# Designing an antibody Fv against a bacterial acyl-CoA thioesterase

A glutamate in a loop near the N-terminus marks this site on a bacterial acyl-CoA thioesterase. Both chains of the starting antibody meet it, and the binder also reaches a nearby run of prolines and the target's C-terminal tail. All structures and outcomes here are computed, with a prediction rather than an assay deciding each comparison.

Target: MGFSREYFPAVEGDPPPLSTECERRVRFEEVDGLSMVWHGRYPSYLEDGRIRFGDVFGLTYHSFRENRTVAPVVQMHLDYKVPLRFDETMKIRTTLHWTDSAKLNFSYMIYNAKGAVAASGYTVQLLTEVDGTVLLVVPEWLQQFRNRWRTGEFVL

Starting design: VH: QVQLVQSGSEVKKPGASVKVSCKASGYKATDNAISWVRQAPGQGLEWMGWILYKTGKTKYGNNLQGRVTVTTDTSTATAYMEVRSLTSDDTAVYYCARLIYAGAGVSLDVWGQGTLVTVSS VL: DVVMTQSPLSLPVTLGQPASISCRSSQSVVDEFGNSNLNWFQQRPGQSPRRLIYKASKRSSGVPDRFSGSGSGTTFTLKISRVEAEDVGIYYCMQGQQGYLTFGQGTKVEIK

Computed backbone of the complex, before any changes:
């Protein structure tokens, strides 16, 4: 069985990952002549997942802009398993994994309308200042979110 | 180096209360939690409850509801467990243990030396 | 409540021989990430418990490799490949899903 692989192995003592779900309907412009989604559209589905995650946990585009923090994607990996088809509604499960580094480690599971895994993958984002300077220390506003997460506010 | 050091043994009469302390050292206690477990003579381990240092959030085992209170003093990295309305059935060794995540659940990776509480008339 | 049931409750062993202890949970202890939240503790005579195994199969730091854990879901096993005199004591399994902790009854290991 081609089950999801572990992209970010857990370290003992780290808080459990945080997850959200959203739905996205495949649009006509996203499919090829065989009514299958072109592989190049999947990054936008991952982005939809991150947007939903940010809305739930207060890690929104607005929050990043207000705090002059930028989080460019620096790595992306996608495994394509089952095609998504026109007018199908996918479910996107987006999971933020703990890391001590000033990074955002997201994994994704995309389910087709039948509940089968259509794709899985991950992204890594660095935290930078607006000018692109890589932050070595997590900025205070994100540290507050991480403190709430680590102390069990979201899970226990 | 990680240590949990508990207060000394106590002898109590029925109806009294007891408060056992557990001082943490060798790690940042405020990022963690302390669980309390007791063991009556010749018996198994029984979970009593835990507390998160930073938030004060607690959970308790079902068998001691209402009689057990766990608290912390974050400035001294010390956790406390109090049992009220003691009976002879509360005679036990009381342990504190560090509560950590193990996946989405928890585990107890470091234990205190234990505190004997004897309740006798 | 998740009930943890150990067997046997008493296990006489011969030095140098293998030993095996079973633990069964009344419900699955697998979390949403696929981890089995099953712990094993050793309590030597007169001492505090010491964690041997977490996540069903992971040895704690400093635990000899003669101890191994296996199993998933509801059925778990602790094995000692070659019993040594220092292994005498009581062994407990424990689950801690959703922050509620329950222990098995304990298995007393003693040299016959």

Numbering is sequential along each chain, not by an antibody scheme. Binder residues are marked heavy-chain or light-chain, and unmarked residues belong to the target. Each step makes swaps in the reference, the best design so far.

## Heavy-chain loops at the glutamate and the tail

Step 1 swaps heavy-chain leucine 52 and isoleucine 100 to asparagine. The leucine grazes Thr151, Gly152 and Leu156, while the isoleucine rests against Glu12. The variant is predicted to associate less readily than the reference and is dropped. No reliable pose emerges, though losing nonpolar surface at both places is a plausible cause.

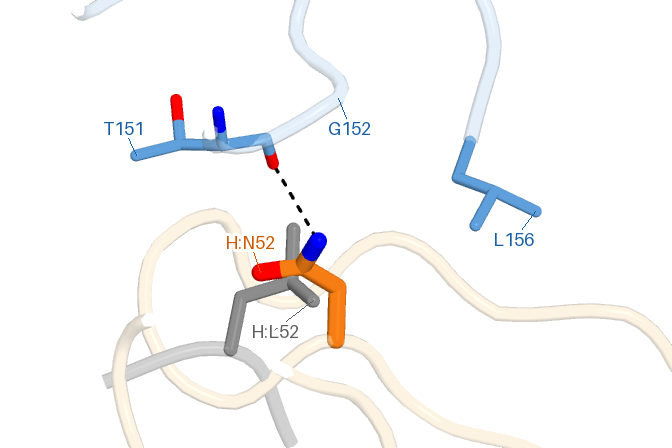
Heavy-chain leucine 52 to asparagine near Thr151, Gly152 and Leu156, with the old side chain gray, the new one orange and target residues blue. These views use one predicted model apiece and draw its polar contacts as dashes; the text goes by what most predictions agree on, which may be fewer bonds.

Step 2 pairs heavy-chain isoleucine 100 to asparagine with light-chain phenylalanine 33 to tyrosine. The old residues touch Glu12 and Pro17, respectively. This form is expected to grip less tightly and is set aside. Its pose is uncertain, but both swaps add polarity where nonpolar side chains meet the target.

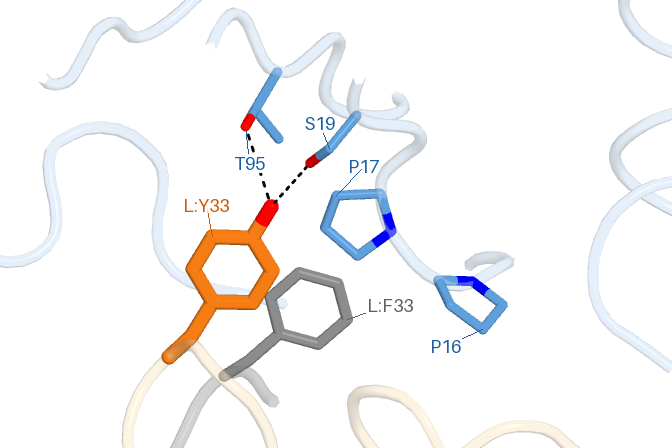
Light-chain phenylalanine 33 to tyrosine near Pro16, Pro17, Ser19 and Thr95.

Step 3 changes heavy-chain lysine 57 to phenylalanine and heavy-chain tyrosine 101 to valine. The lysine hydrogen-bonds to the Leu156 backbone. The tyrosine lies along Gly13 to Pro16 and Leu156, pairs backbones with Gly13 and hydrogen-bonds to the Gly152 backbone. According to the prediction, the variant binds worse, so the reference stays. It cannot be placed reliably, perhaps because valine covers less than a ring and phenylalanine cannot donate the lysine's hydrogen bond.

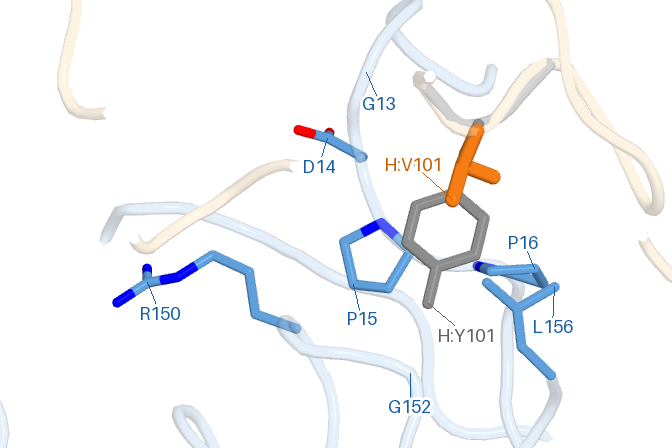
Heavy-chain tyrosine 101 to valine, overlaid on the earlier pose, near Gly13 to Pro16, Gly152 and Leu156.

Step 4 swaps heavy-chain threonine 55 to glutamine and heavy-chain tyrosine 101 to phenylalanine. The threonine just reaches Thr151, and the tyrosine sits between the prolines and the tail. Predicted engagement improves, and this becomes the reference. The glutamine hydrogen-bonds to Thr151 and leans on Glu153. The phenylalanine keeps the Gly13 backbone bond and now also lies against Gly152 and Val155, while heavy-chain Lys54 leaves Thr151. The hydroxyl appears dispensable, but either swap could supply the gain.

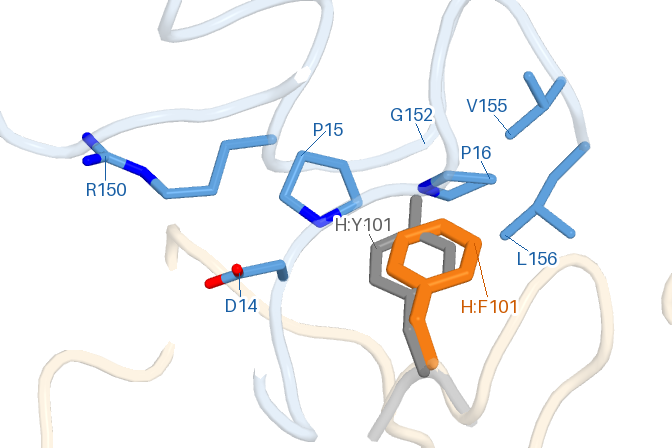
Heavy-chain tyrosine 101 to phenylalanine among Pro15, Pro16, Gly152, Val155 and Leu156.

Step 5 changes heavy-chain isoleucine 100 to serine and light-chain tyrosine 54 to lysine. Both old residues lie against Glu12. The modelled complex binds far less tightly than the reference, and neither swap is kept. No dependable pose shows why, but an added positive charge apparently cannot make up for removing both of these neighbours.

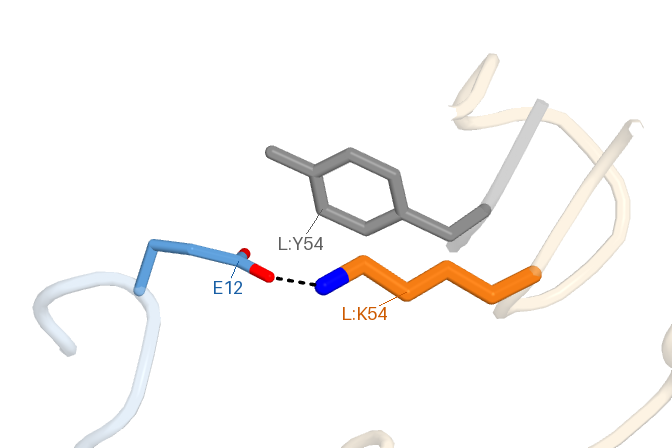
Light-chain tyrosine 54 to lysine beside Glu12.

Step 6 swaps heavy-chain lysine 54 to threonine and light-chain asparagine 35 to alanine. The lysine brushes Asn147, and the asparagine has no lasting target contact. The variant is predicted to associate more readily and becomes the reference. The threonine only skims Thr151 and the alanine gains no partner, so the contacts do not explain the improvement.

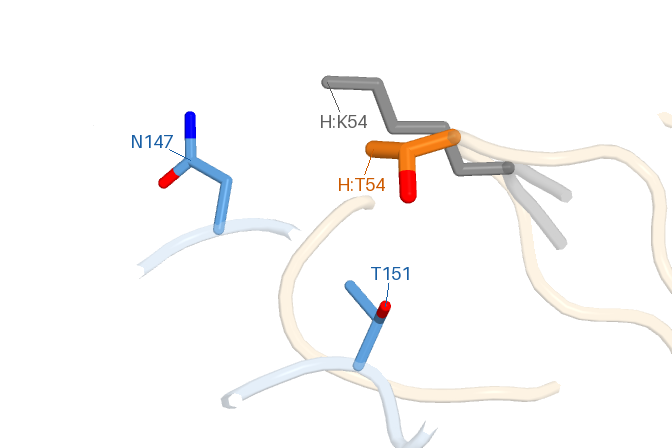
Heavy-chain lysine 54 to threonine near Asn147 and Thr151.

Step 7 combines heavy-chain aspartate 31 to serine, phenylalanine 101 to tyrosine and glycine 103 to leucine with light-chain phenylalanine 33 to proline. In order, the old residues form a salt bridge with Arg150, span the prolines and tail, graze Pro16 and cover Pro17. This form is expected to grip far less tightly and is discarded. Its pose is unresolved. A lost charge pair, crowding by leucine and removal of the light-chain ring could all contribute.

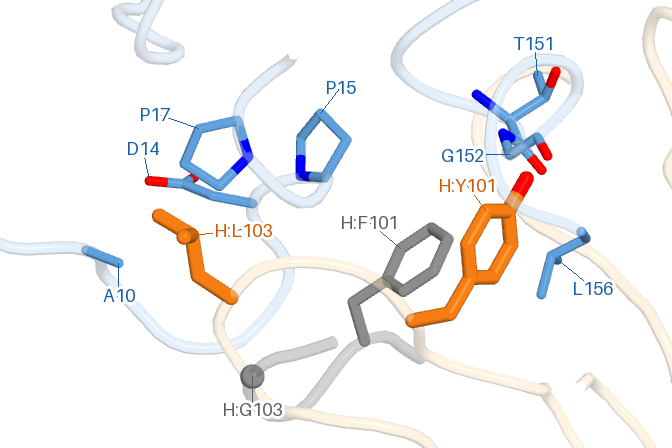
Heavy-chain phenylalanine 101 to tyrosine and glycine 103 to leucine, overlaid on the earlier pose, near Asp14, Pro15, Pro17 and Gly152.

Step 8 changes heavy-chain glutamine 55 to glutamate and heavy-chain isoleucine 100 to threonine. The glutamine bonds to Thr151 and touches Glu153, and the isoleucine contacts Glu12 and Gly13. According to the prediction, the variant binds worse, and the reference stands. The new glutamate loses the hydrogen bond and sits close to the negative Glu153, while the threonine hardly reaches Gly13. Repulsion and poorer packing are both likely costs.

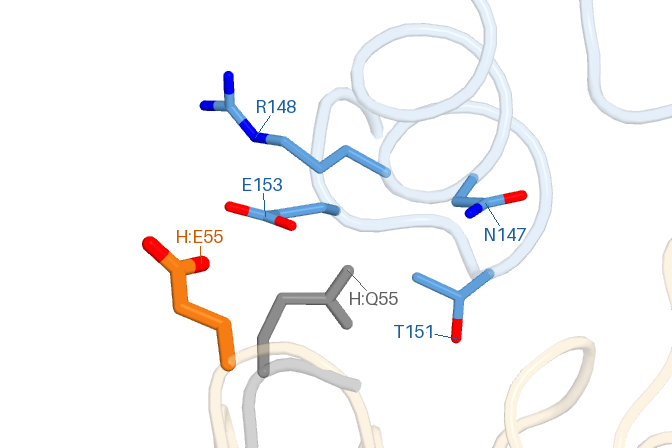
Heavy-chain glutamine 55 to glutamate near Arg148, Thr151 and Glu153.

Step 9 swaps heavy-chain glutamine 55 to tyrosine and heavy-chain phenylalanine 101 to leucine. The glutamine bonds to Thr151, and the ring contacts Pro15, Pro16 and the tail. Predicted engagement falls sharply, so the swaps are dropped. There is no trustworthy pose, but leucine may lack the flat face that suits prolines, and tyrosine may fit poorly beside Thr151.

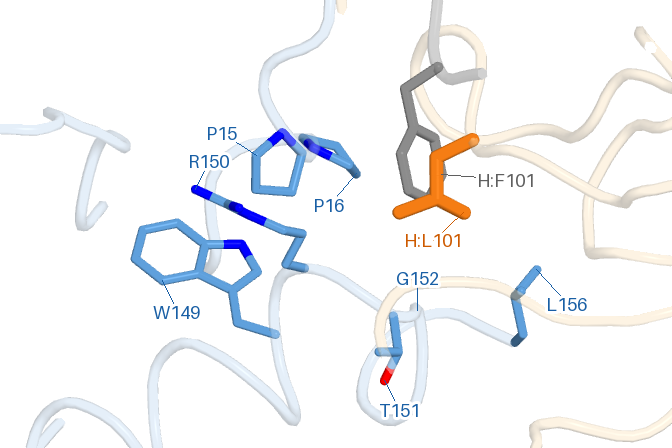
Heavy-chain phenylalanine 101 to leucine near Pro15, Pro16, Gly152 and Leu156.

## The first light-chain loop and the central contacts

Step 10 changes only light-chain asparagine 37 to histidine, at a position with no persistent target contact. The modelled complex binds more tightly and becomes the reference. The histidine has no steady partner either, but light-chain Glu32 gains a salt bridge with Arg93, and light-chain Phe33 reaches Thr95. The swap probably acts indirectly, settling this loop against the target's strands.

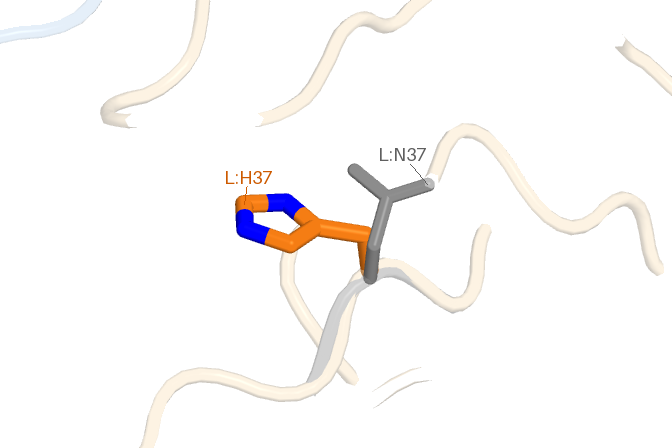
Light-chain asparagine 37 to histidine, with the old binder overlaid on the new pose and no target residue close enough to draw.

Step 11 swaps heavy-chain lysine 57 to arginine and heavy-chain glycine 103 to proline. The lysine now bonds to the backbones of Glu153 and Val155, and the glycine brushes Ala10, Pro16 and Pro17. The variant is predicted to associate far less readily and is not kept. Its placement is unclear. Proline may distort the loop, or arginine's broader tip may suit the tail poorly.

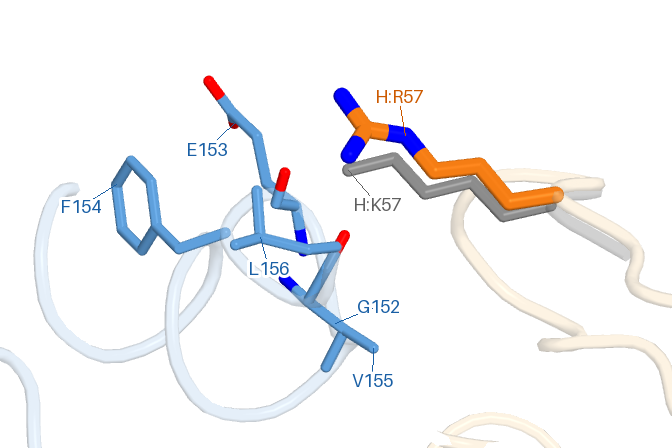
Heavy-chain lysine 57 to arginine, overlaid on the earlier pose, beside Gly152 to Leu156.

Step 12 makes four heavy-chain swaps: leucine 52 to asparagine, glutamine 55 to glutamate, isoleucine 100 to asparagine and alanine 104 to glutamine. The first two old residues hold the tail, the isoleucine meets Glu12 and Gly13, and the alanine grazes Pro17. This form is expected to grip far less tightly and is discarded. Without a reliable pose, lost nonpolar packing and repulsion from Glu153 are only likely causes.

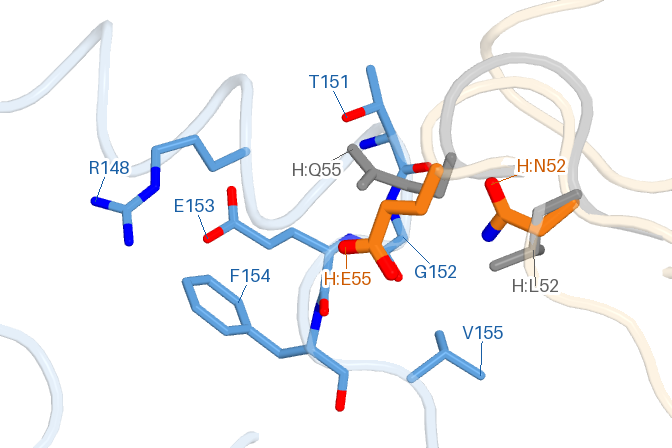
Heavy-chain glutamine 55 to glutamate and leucine 52 to asparagine, overlaid on the earlier pose, near Thr151 to Val155.

Step 13 changes heavy-chain lysine 59 to leucine and light-chain valine 30 to threonine. The lysine has no steady partner, while the valine touches Phe3. According to the prediction, the variant binds about as well as the reference, which stays. Neither new residue holds a contact, suggesting that Phe3 contributes little.

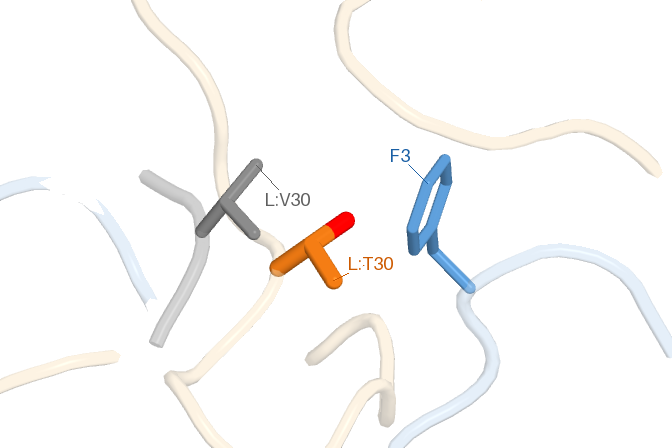
Light-chain valine 30 to threonine near Phe3.

Step 14 combines heavy-chain aspartate 31 to asparagine, leucine 52 to isoleucine and phenylalanine 101 to arginine with light-chain phenylalanine 33 to leucine. The aspartate pairs with Arg150, and the old leucine touches Gly152 and Val155. The heavy-chain ring meets Pro16 and Val155, and the light-chain ring meets Pro17, Thr95 and His97. Predicted engagement is greatly reduced, leaving the reference unchanged. No clear pose results, plausibly because both rings and a salt bridge go at once.

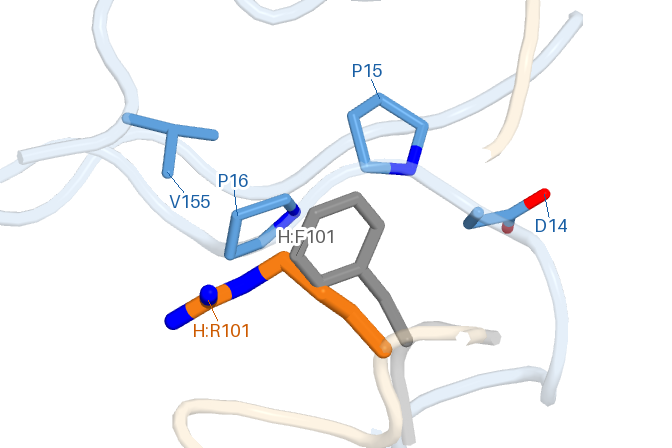
Heavy-chain phenylalanine 101 to arginine, overlaid on the earlier pose, near Asp14, Pro15, Pro16 and Val155.

## The N-terminal loop and its surroundings

Step 15 swaps heavy-chain isoleucine 100 to serine and light-chain aspartate 31 to phenylalanine. The isoleucine rests on Glu12 and Gly13, and the aspartate has no regular target contact. The modelled complex binds far less tightly, and the swaps are dropped. The pose is uncertain. Serine probably leaves a gap beside Glu12, though the added ring could also disturb its own loop.

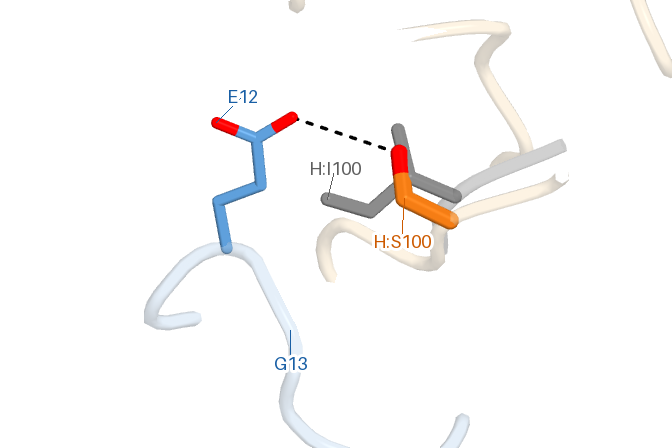
Heavy-chain isoleucine 100 to serine beside Glu12 and Gly13.

Step 16 makes four heavy-chain swaps: asparagine 32 to threonine, alanine 33 to glycine, glutamine 55 to threonine and serine 107 to tyrosine. The first two old residues lack steady contacts, the glutamine bonds to Thr151 and touches Gly152 and Glu153, and the serine skims Glu12. The variant is predicted to associate more readily and becomes the reference.

Of the new residues, only heavy-chain Thr55 holds a contact, with Gly152. Elsewhere, heavy-chain Gly103 pairs backbones with Asp14, heavy-chain Lys57 settles against Val155, and light-chain Lys55 forms a salt bridge with Glu6, while heavy-chain Ile100 leaves Gly13. The gain may reflect a reseating of the loops and cannot be assigned to one swap.

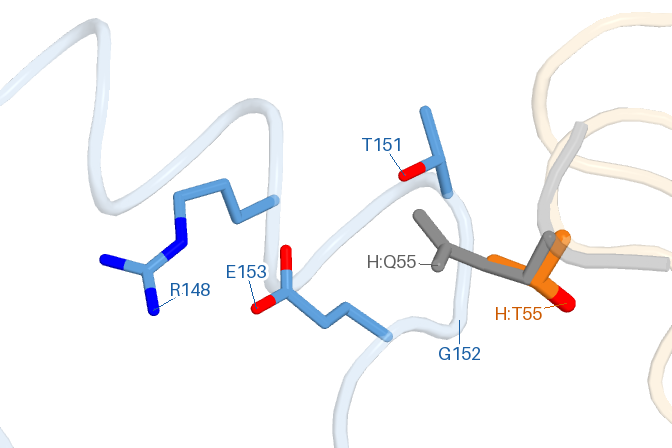
Heavy-chain glutamine 55 to threonine near Thr151, Gly152 and Glu153.

Step 17 changes light-chain tyrosine 54 to arginine, at a framework position lying against Glu12. This form is expected to grip about as tightly, so the reference stays. The arginine keeps the packing and adds a salt bridge with Glu12, while light-chain Glu32 loses its packing against Arg93. That loss, or the cost of stripping water from the charges, may offset the new bridge.

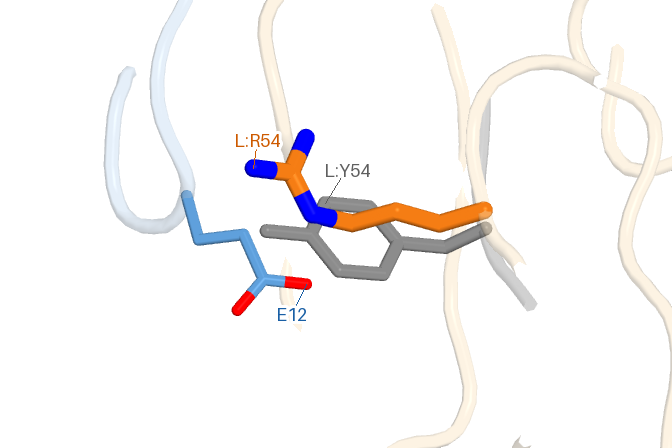
Light-chain tyrosine 54 to arginine beside Glu12.

## The whole interface

The best design comes from step 16. It has a confidently modelled interface and is predicted to bind far better than the start. It carries heavy-chain Thr32, Gly33, Thr54, Phe101 and Tyr107, plus light-chain Ala35 and His37. Heavy-chain position 55 is back to its original threonine.

Final design: VH: QVQLVQSGSEVKKPGASVKVSCKASGYKATDTGISWVRQAPGQGLEWMGWILYTTGKTKYGNNLQGRVTVTTDTSTATAYMEVRSLTSDDTAVYYCARLIFAGAGVYLDVWGQGTLVTVSS VL: DVVMTQSPLSLPVTLGQPASISCRSSQSVVDEFGASHLNWFQQRPGQSPRRLIYKASKRSSGVPDRFSGSGSGTTFTLKISRVEAEDVGIYYCMQGQQGYLTFGQGTKVEIK

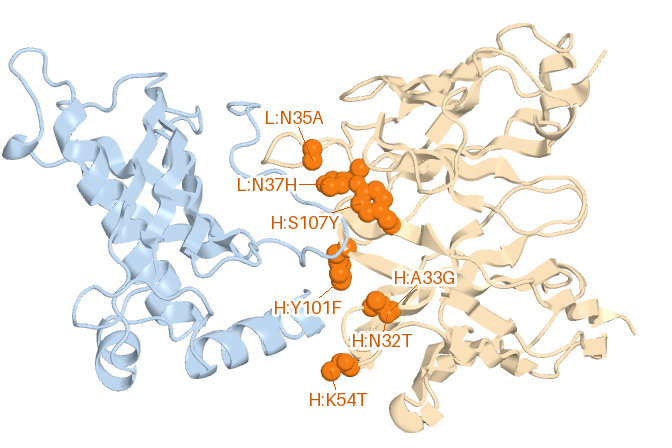
The final complex, with the target pale blue, the binder pale orange and side chains that differ from the start as orange spheres.

The predictions favor aromatic rings beside the prolines. Heavy-chain Phe101 bridges Pro16 and Val155, and light-chain Phe33 covers Pro17, Thr95 and His97. Around Glu12, they favor nonpolar bulk at heavy-chain Ile100, alongside the salt bridge from light-chain Arg51 and either tyrosine or arginine at light-chain position 54. Heavy-chain Phe101 and the small, flexible heavy-chain Gly103 hold the same target loop through backbone hydrogen bonds.

Along the tail, the favored design offers nonpolar heavy-chain Leu52, a neutral threonine or glutamine at heavy-chain position 55, and heavy-chain Lys57 as a donor to the backbone. Salt bridges join heavy-chain Asp31 to Arg150, light-chain Glu32 to Arg93 and light-chain Lys55 to Glu6. Residues without direct contacts also deserve attention, as light-chain His37 shows.

The predictions disfavor small polar residues at heavy-chain position 100, loss of either central ring, an acid beside Glu153, and bulk or rigidity at heavy-chain position 103. Each warning rests on combined swaps, and the most often repeated is the one against giving up heavy-chain Ile100.